The target is the anti-sigma factor antagonist from Actinomycetes.

Target sequence: MSQARLSVSRYTTPDGVHVVVLAGDIDHTTAGTFRQALTAPDGSAPRAVVDFGDVTFMDSSGINVLVAANNTARSRDGWLRLARTPTPVLALLRIVGLDDVAPLYPTVEDAFAPQLAT

Starting minibinder: SLSLSPEERRVKLSIAEYAYPLWKEKGKEKVERMIEEGASEEDIEQVIKNVEEVLELLKSAIKILQ

The predicted pose of the binder on its target:
């Protein structure tokens, strides 16, 4: 029996921000798990921080999930923010321009209220 | 966006040049783990294709931004 290659933990801050904590690999075999983790269960507008700090690999299938999730969040007047993104993923996001529409943060705490942090 | 200031263009070129070998290394490591874990040939081939998509994107960006 193979071990799950992508682990997902979720919690919600007192201010209603959903935090999705990921560990492991994001590829075509785990993309469905990743997509589900980013889907608001009640169809509400997502206000979510994705914590990539323990992600060990991510390829184009993961980027595609992020793009779709960000588009959905924006269409519902929500947002998606990315924290602790691995260096190779961060570089790719900056090259494709996703960082212009899904902000990137060095820490999860920075992502909660960037306009109010300070 | 391709409407970049000279500084933004230089930064993106530097990022792409840094990212290309890193992605190649991470892709190789991932495939090696998949082989060790007994992943199917189909899954390994798909990961290779997905990594190659990223590498081609980075190579194209380097060429355009130079």
């Amino acid at each position: 029996m193979s071990q799950a290659r992508l682990s997902v933990s979720r919690y919600t801050t007192p201010d209603g921000v959903h935090v999705v904590v990921l560990a492991g690999d994001i590829d075509h075999t785990t993309a469905g798990t990743f997509r589900q983790a980013l889907t608001a269960p009640d169809g509400s507008a997502p206000r979510a921080v994705v914590d990539f700090g323990d992600v060990t690999f991510m390829d184009s299938s993961g980027i595609n999930v992020l793009v779709a999730a960000n588009n959905t969040a924006r269409s519902r007047d929500g947002w998606l923010r990315l924290a602790r993104t691995p260096t190779p993923v961060l570089a790719l996001l900056r090259i494709v321009g996703l960082d212009d529409v899904a902000p990137l943060y060095p820490t999860v705490e920075d992502a909660f209220a960037p306009q109010l942090a300070t | 966006s391709l409407s970049l200031s000279p500084e933004e263009r230089r930064v993106k070129l530097s990022i792409a040049e840094y990212a290309y070998p890193l992605w190649k290394e991470k892709g190789k490591e991932k495939v090696e783990r998949m082989i060790e874990e007994g992943a199917s040939e189909e899954d390994i081939e798909q990961v290779i294709k997905n990594v190659e998509e990223v590498l081609e994107l980075l190579k194209s960006a380097i060429k355009i931004l130079q």

All structures and effects of sequence changes here are computed predictions, not measurements.

Judged against the starting design, L57I confers improved predicted binding. In the binder's second helix, leucine rests against target V96, whereas isoleucine only grazes target L92 and V96. Both side chains suit this hydrophobic patch, and the lighter contact does not explain the gain. The mutant becomes the current lead.

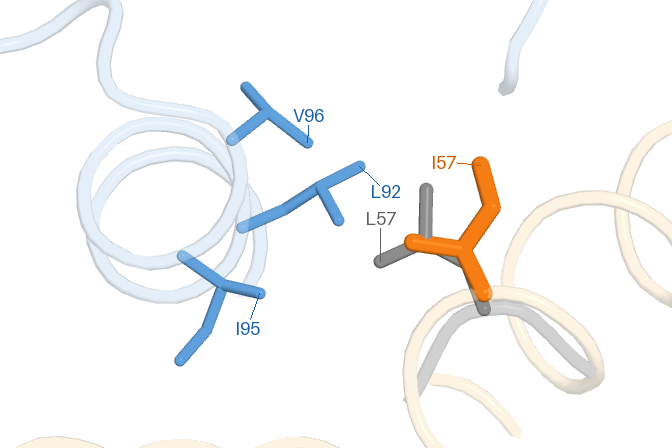
L57I beside target L92, I95 and V96, with the old side chain gray, the new one orange and target residues blue. Each close-up shows one of several predicted models, with close polar atoms joined by dashes; the text counts only contacts that most of the models share.

The sequence containing Y18W is predicted to bind about as tightly as the current lead. Either ring at this first-helix position lies against target T87, so the larger one finds no new partner. Binder W23 also loses its hydrogen bond to the backbone of target P88. The lead stays as it is.

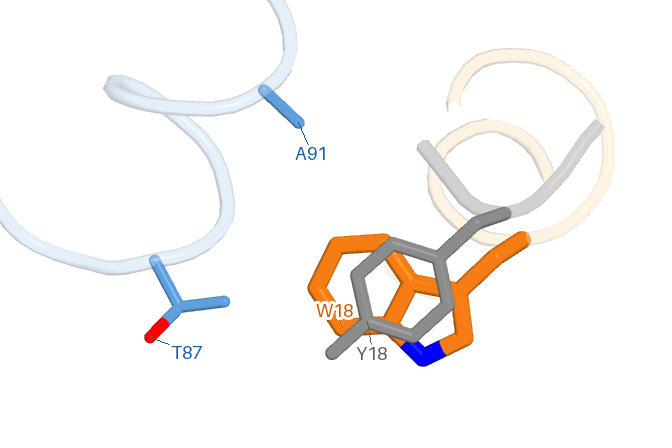
Y18W with target T87 and A91.

K12Q+A16L+V54I+I57V on the target: a large predicted impairment. Binder Q12 hydrogen-bonds to target R94, where lysine bonded to that residue's backbone, and L16 stays on target I95. Binder I54 trades target S60 for D59 while keeping L92, and V57 meets target I95. Meanwhile, binder I15 leaves I95 and binder W23 leaves target V89. Crowding around I95 may be involved, but no single change can be blamed, and none is kept.

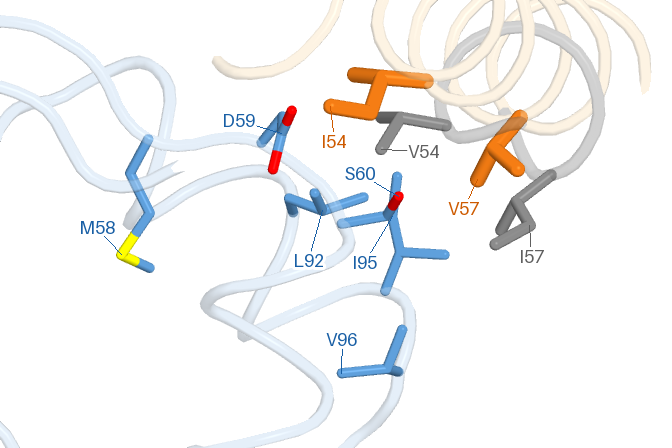
V54I and I57V among target M58, D59, S60, L92, I95 and V96.

The Y18W+L22V+W23Y+N50D mutant is expected to associate with the target more readily than the current lead. Binder W18 now spans target T87, P88 and A91, and V22 stays on P88. Binder Y23 covers less of the target than tryptophan did, but retains P88 and L92 and hydrogen-bonds to the backbone of M58 as well as P88. In the second helix, D50 keeps the backbone hydrogen bond to target S60 and stays against target D59 despite their like charges.

Since Y18W alone made little difference, the gain presumably needs at least one of the other changes, perhaps smaller neighbors that let the indole settle. All four carry forward.

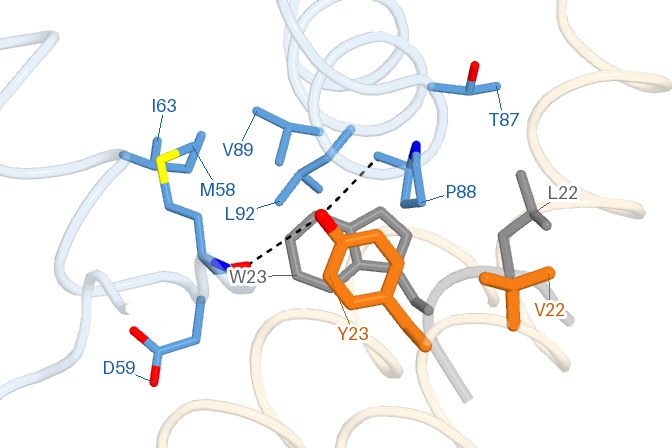
W23Y and L22V with target M58, D59, I63, T87, P88, V89 and L92.

With I15R, the binder is predicted to hold the target about as firmly as before. In the first helix, isoleucine touches target A91, R94 and I95, while arginine touches only R94, placing two positive charges close together. Binder K12 gains contact with target I95, which may compensate. The change is not kept.

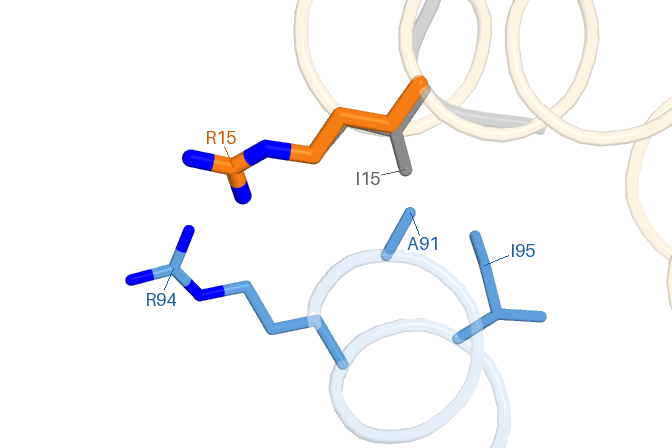
I15R near target A91, R94 and I95.

Next is A61L. Predicted affinity for the target: much worse. This second-helix alanine just brushes target I95, and with leucine the complex can no longer be modelled with confidence. There may be too little room for a larger side chain, though no reliable contacts are available to show it. A61 stays.

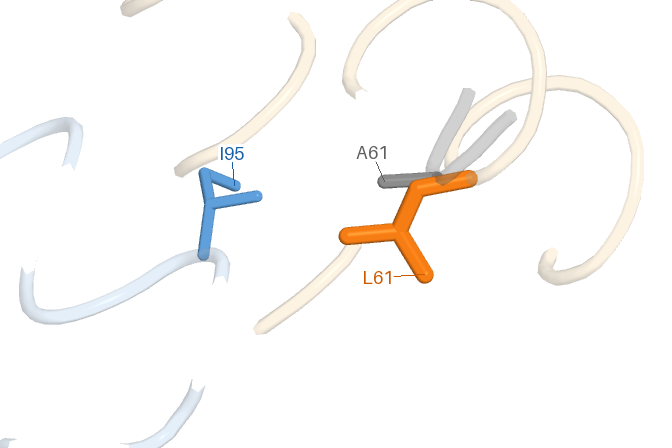
A61L beside target I95.

Judged against the current lead, A16D confers greatly diminished predicted binding. The first-helix alanine sits on target I95, but aspartate finds no lasting partner. Binder I15 loses target R94, and binder W18 loses target P88 and A91. A carboxylate is costly to bury against a hydrocarbon side chain, which plausibly unsettles this stretch of helix. The mutant is dropped.

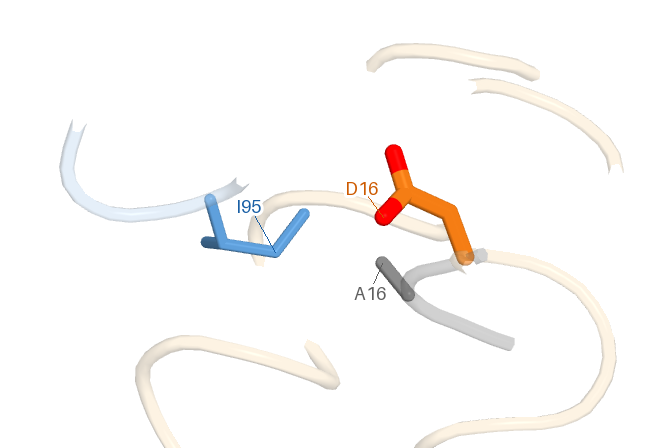
A16D beside target I95.

The sequence containing Q46N is modelled as binding far more loosely. The second-helix amide, now a methylene shorter, still touches target H28. The visible losses lie elsewhere: binder Y23 gives up target P88 and L92 and meets target F57 instead. That shift may account for the drop, though the local contacts do not show why it happens. Q46 is retained.

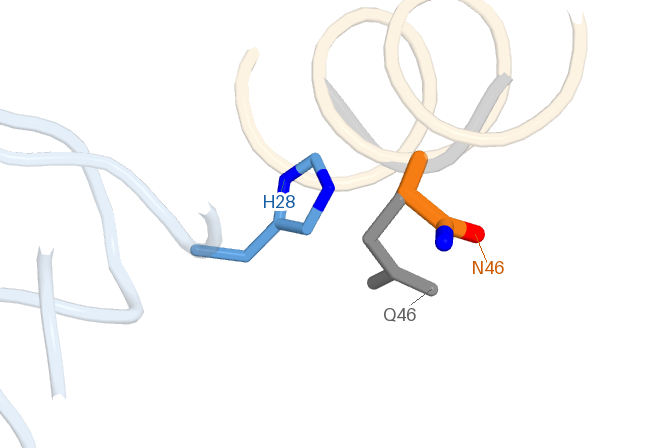
Q46N next to target H28.

A16F on the target: a severe impairment is predicted. Phenylalanine keeps alanine's contact with target I95 and adds R94, but binder I15 loses target A91 and I95, and binder W18 loses target P88. The ring seems to make room at its neighbors' expense. Together with A16D, this suggests that the position needs to be both small and nonpolar, and alanine stays.

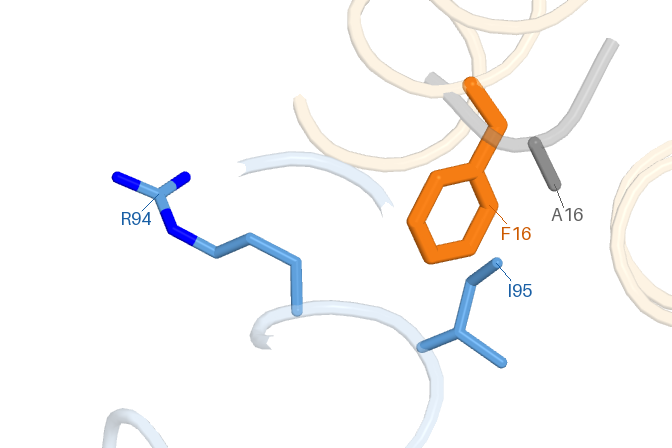
A16F with target R94 and I95.

The W18Y mutant is expected to associate about as readily as the current lead. Restoring tyrosine keeps target T87 but gives up P88 and A91, and binder Y23 loses its hydrogen bond to the P88 backbone. Tryptophan's wider reach thus appears to add little by itself, in agreement with the earlier Y18W. The lead keeps W18.

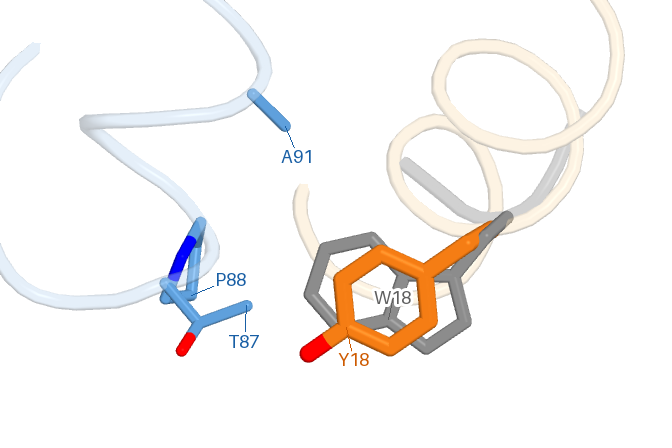
W18Y with target T87, P88 and A91.

With D50E, the binder is predicted to hold the target much less firmly. The longer acid remains against the like-charged target D59, but a hydrogen bond to target S61 replaces the backbone bond to S60. Binder Y23 again comes away from target P88 and L92. As the charge is unchanged, the extra length is the likely problem. The change is discarded.

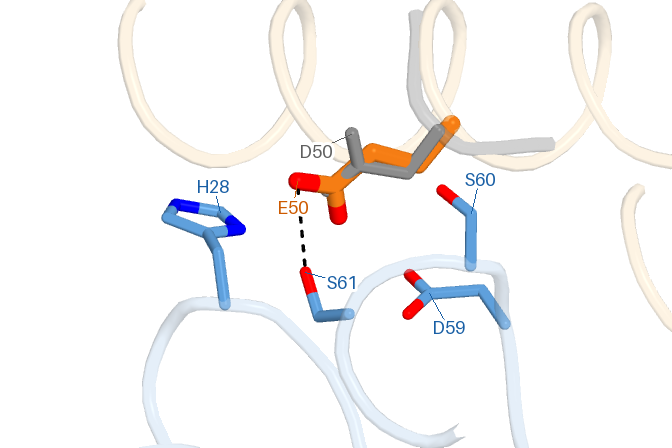
D50E among target H28, D59, S60 and S61.

Next is K26M. Predicted affinity for the target: improved. Lysine at this first-helix position touches only target P88, while methionine bridges P88 and F57. A flexible, uncharged side chain plausibly fits better between the proline and phenyl rings. The gain comes even though binder I15 loses target R94 and binder Y23 loses its hydrogen bond to the P88 backbone. This mutant becomes the current lead.

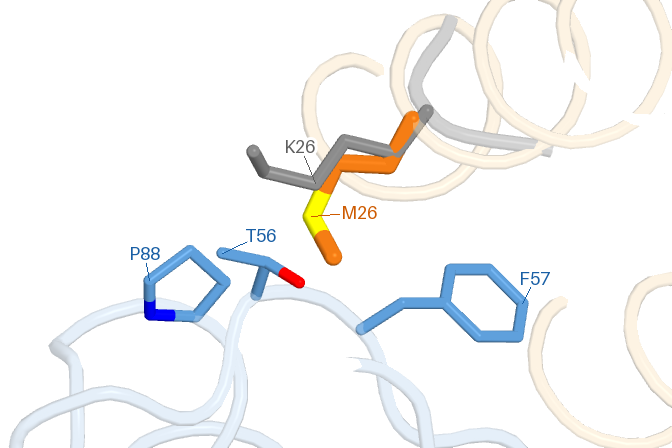
K26M with target T56, F57 and P88.

Judged against the current lead, K30Y confers essentially no change in predicted binding. The first-helix lysine forms salt bridges with target D25 and D27 but lies near the positive target R5. Tyrosine hydrogen-bonds to R5 and D27 and preserves the packing against target D25, D27 and F57. New hydrogen bonds and relief of repulsion may balance the lost salt bridges. K30 stays.

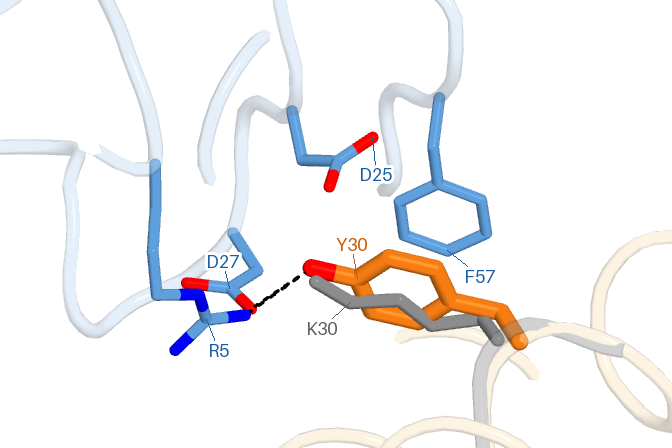
K30Y among target R5, D25, D27 and F57.

The sequence containing V47T is computed to bind with roughly unchanged tightness. In the second helix, valine leans on target D27, and the similarly shaped threonine only skims target D27, H28 and D59. These polar surroundings seem to tolerate a hydroxyl without rewarding it. The lead is unchanged.

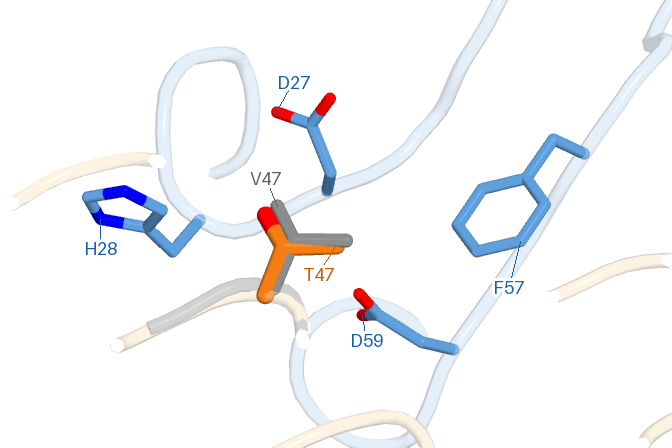
V47T near target D27, H28, F57 and D59.

Q46S on the target: a predicted impairment. Serine still touches target H28, while binder I15 regains target R94 and binder D50 adds a hydrogen bond to target S61. These contacts do not explain the decline, but both shorter replacements fare worse, suggesting that glutamine's reach matters. Q46 remains.

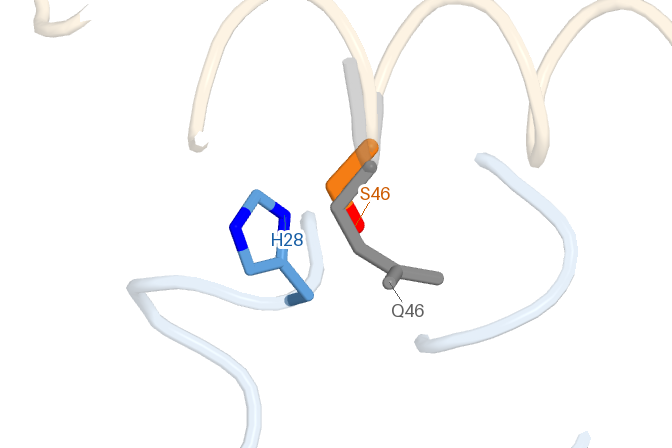
Q46S next to target H28.

The W18Y+V22L+D50N+K63E mutant is expected to associate less readily than the current lead. Binder Y18 retains only target T87, L22 stays on target P88, and N50 touches target D59 without the backbone bond to S60. Binder position 63 has no stable target contact with either charge. Elsewhere, binder M26 gains target V89 and binder V47 gains target F57, but binder Y23 and I57 lose target L92 and V96, respectively. Those losses may outweigh the removal of a like charge beside D59, though the changes cannot be separated. None is kept.

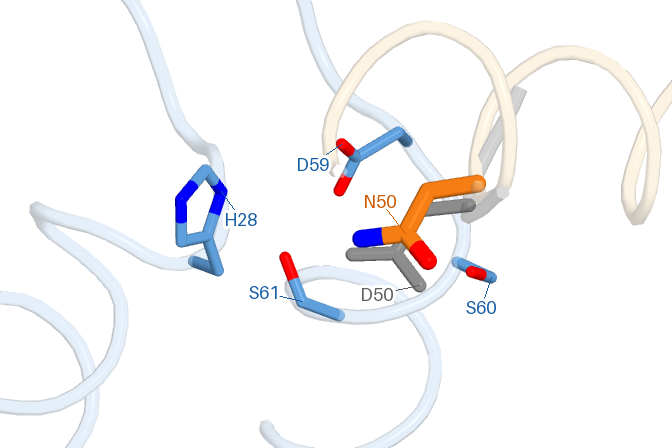
D50N with target H28, D59, S60 and S61.

With I15W+W18R+M26T+D43H, the binder is predicted to hold the target far less firmly. In the lead, binder I15, W18 and M26 cover a largely nonpolar target surface running from I95 past P88 to F57, and second-helix D43 hydrogen-bonds to target H28. The mutant has no reliable placement on the target, so its contacts are unknown. Altering size and polarity at so many interface positions may spoil the fit. It is set aside.

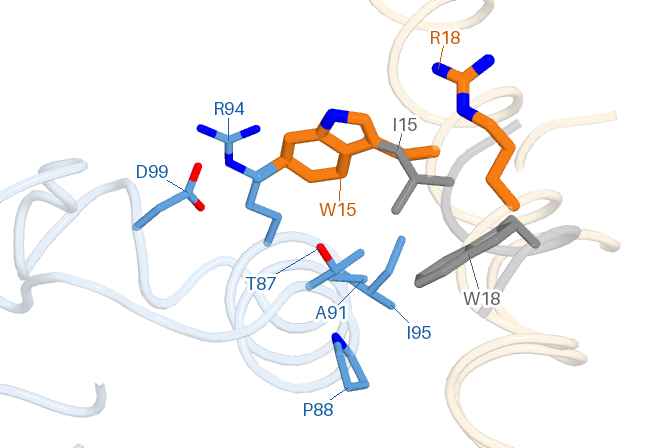
I15W and W18R with target T87, P88, A91, R94, I95 and D99.

The best design overall carries Y18W+L22V+W23Y+K26M+N50D+L57I and is predicted to bind far better than the start.

Final sequence: SLSLSPEERRVKLSIAEWAYPVYKEMGKEKVERMIEEGASEEDIEQVIKDVEEVLEILKSAIKILQ

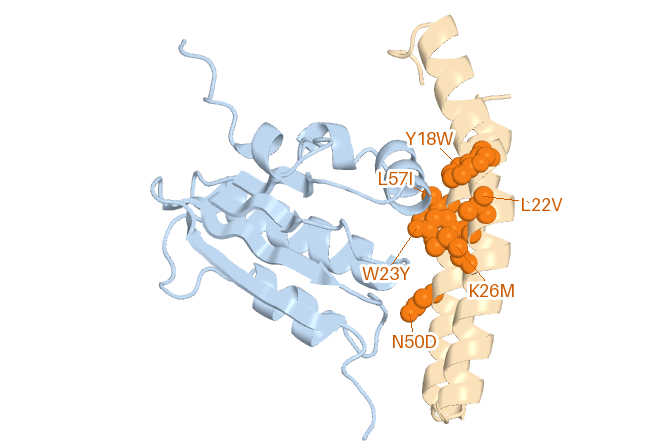
The whole final complex, with the target pale blue, the binder pale orange and side chains that differ from the start as orange spheres.

The predictions favor a binder that covers the target's hydrophobic surface with closely fitted side chains. Binder I15, A16 and L58 gather around target I95, binder I57 meets target V96, and binder V54 meets target L92. Tyrosine at binder position 23 lies on target P88 and L92 and hydrogen-bonds to the target M58 backbone. Its packing on L92 is lost in several poorer mutants, whereas its hydrogen bond to P88 appears dispensable. Methionine is preferred to lysine at binder position 26, between target F57 and P88, and isoleucine to leucine at binder position 57. Either tyrosine or tryptophan serves at 18.

On the polar side, the predictions favor glutamine at binder position 46 against target H28, which binder D43 also engages, and aspartate over glutamate at 50 beside target D59 and S60. Binder K30 and R33 face the target's acidic D25 and D27 patch, although K30Y is tolerated, as are I15R and V47T. The changes to avoid are negative charge or bulk at binder position 16, leucine at 61, a shorter side chain at 46 and a longer acid at 50.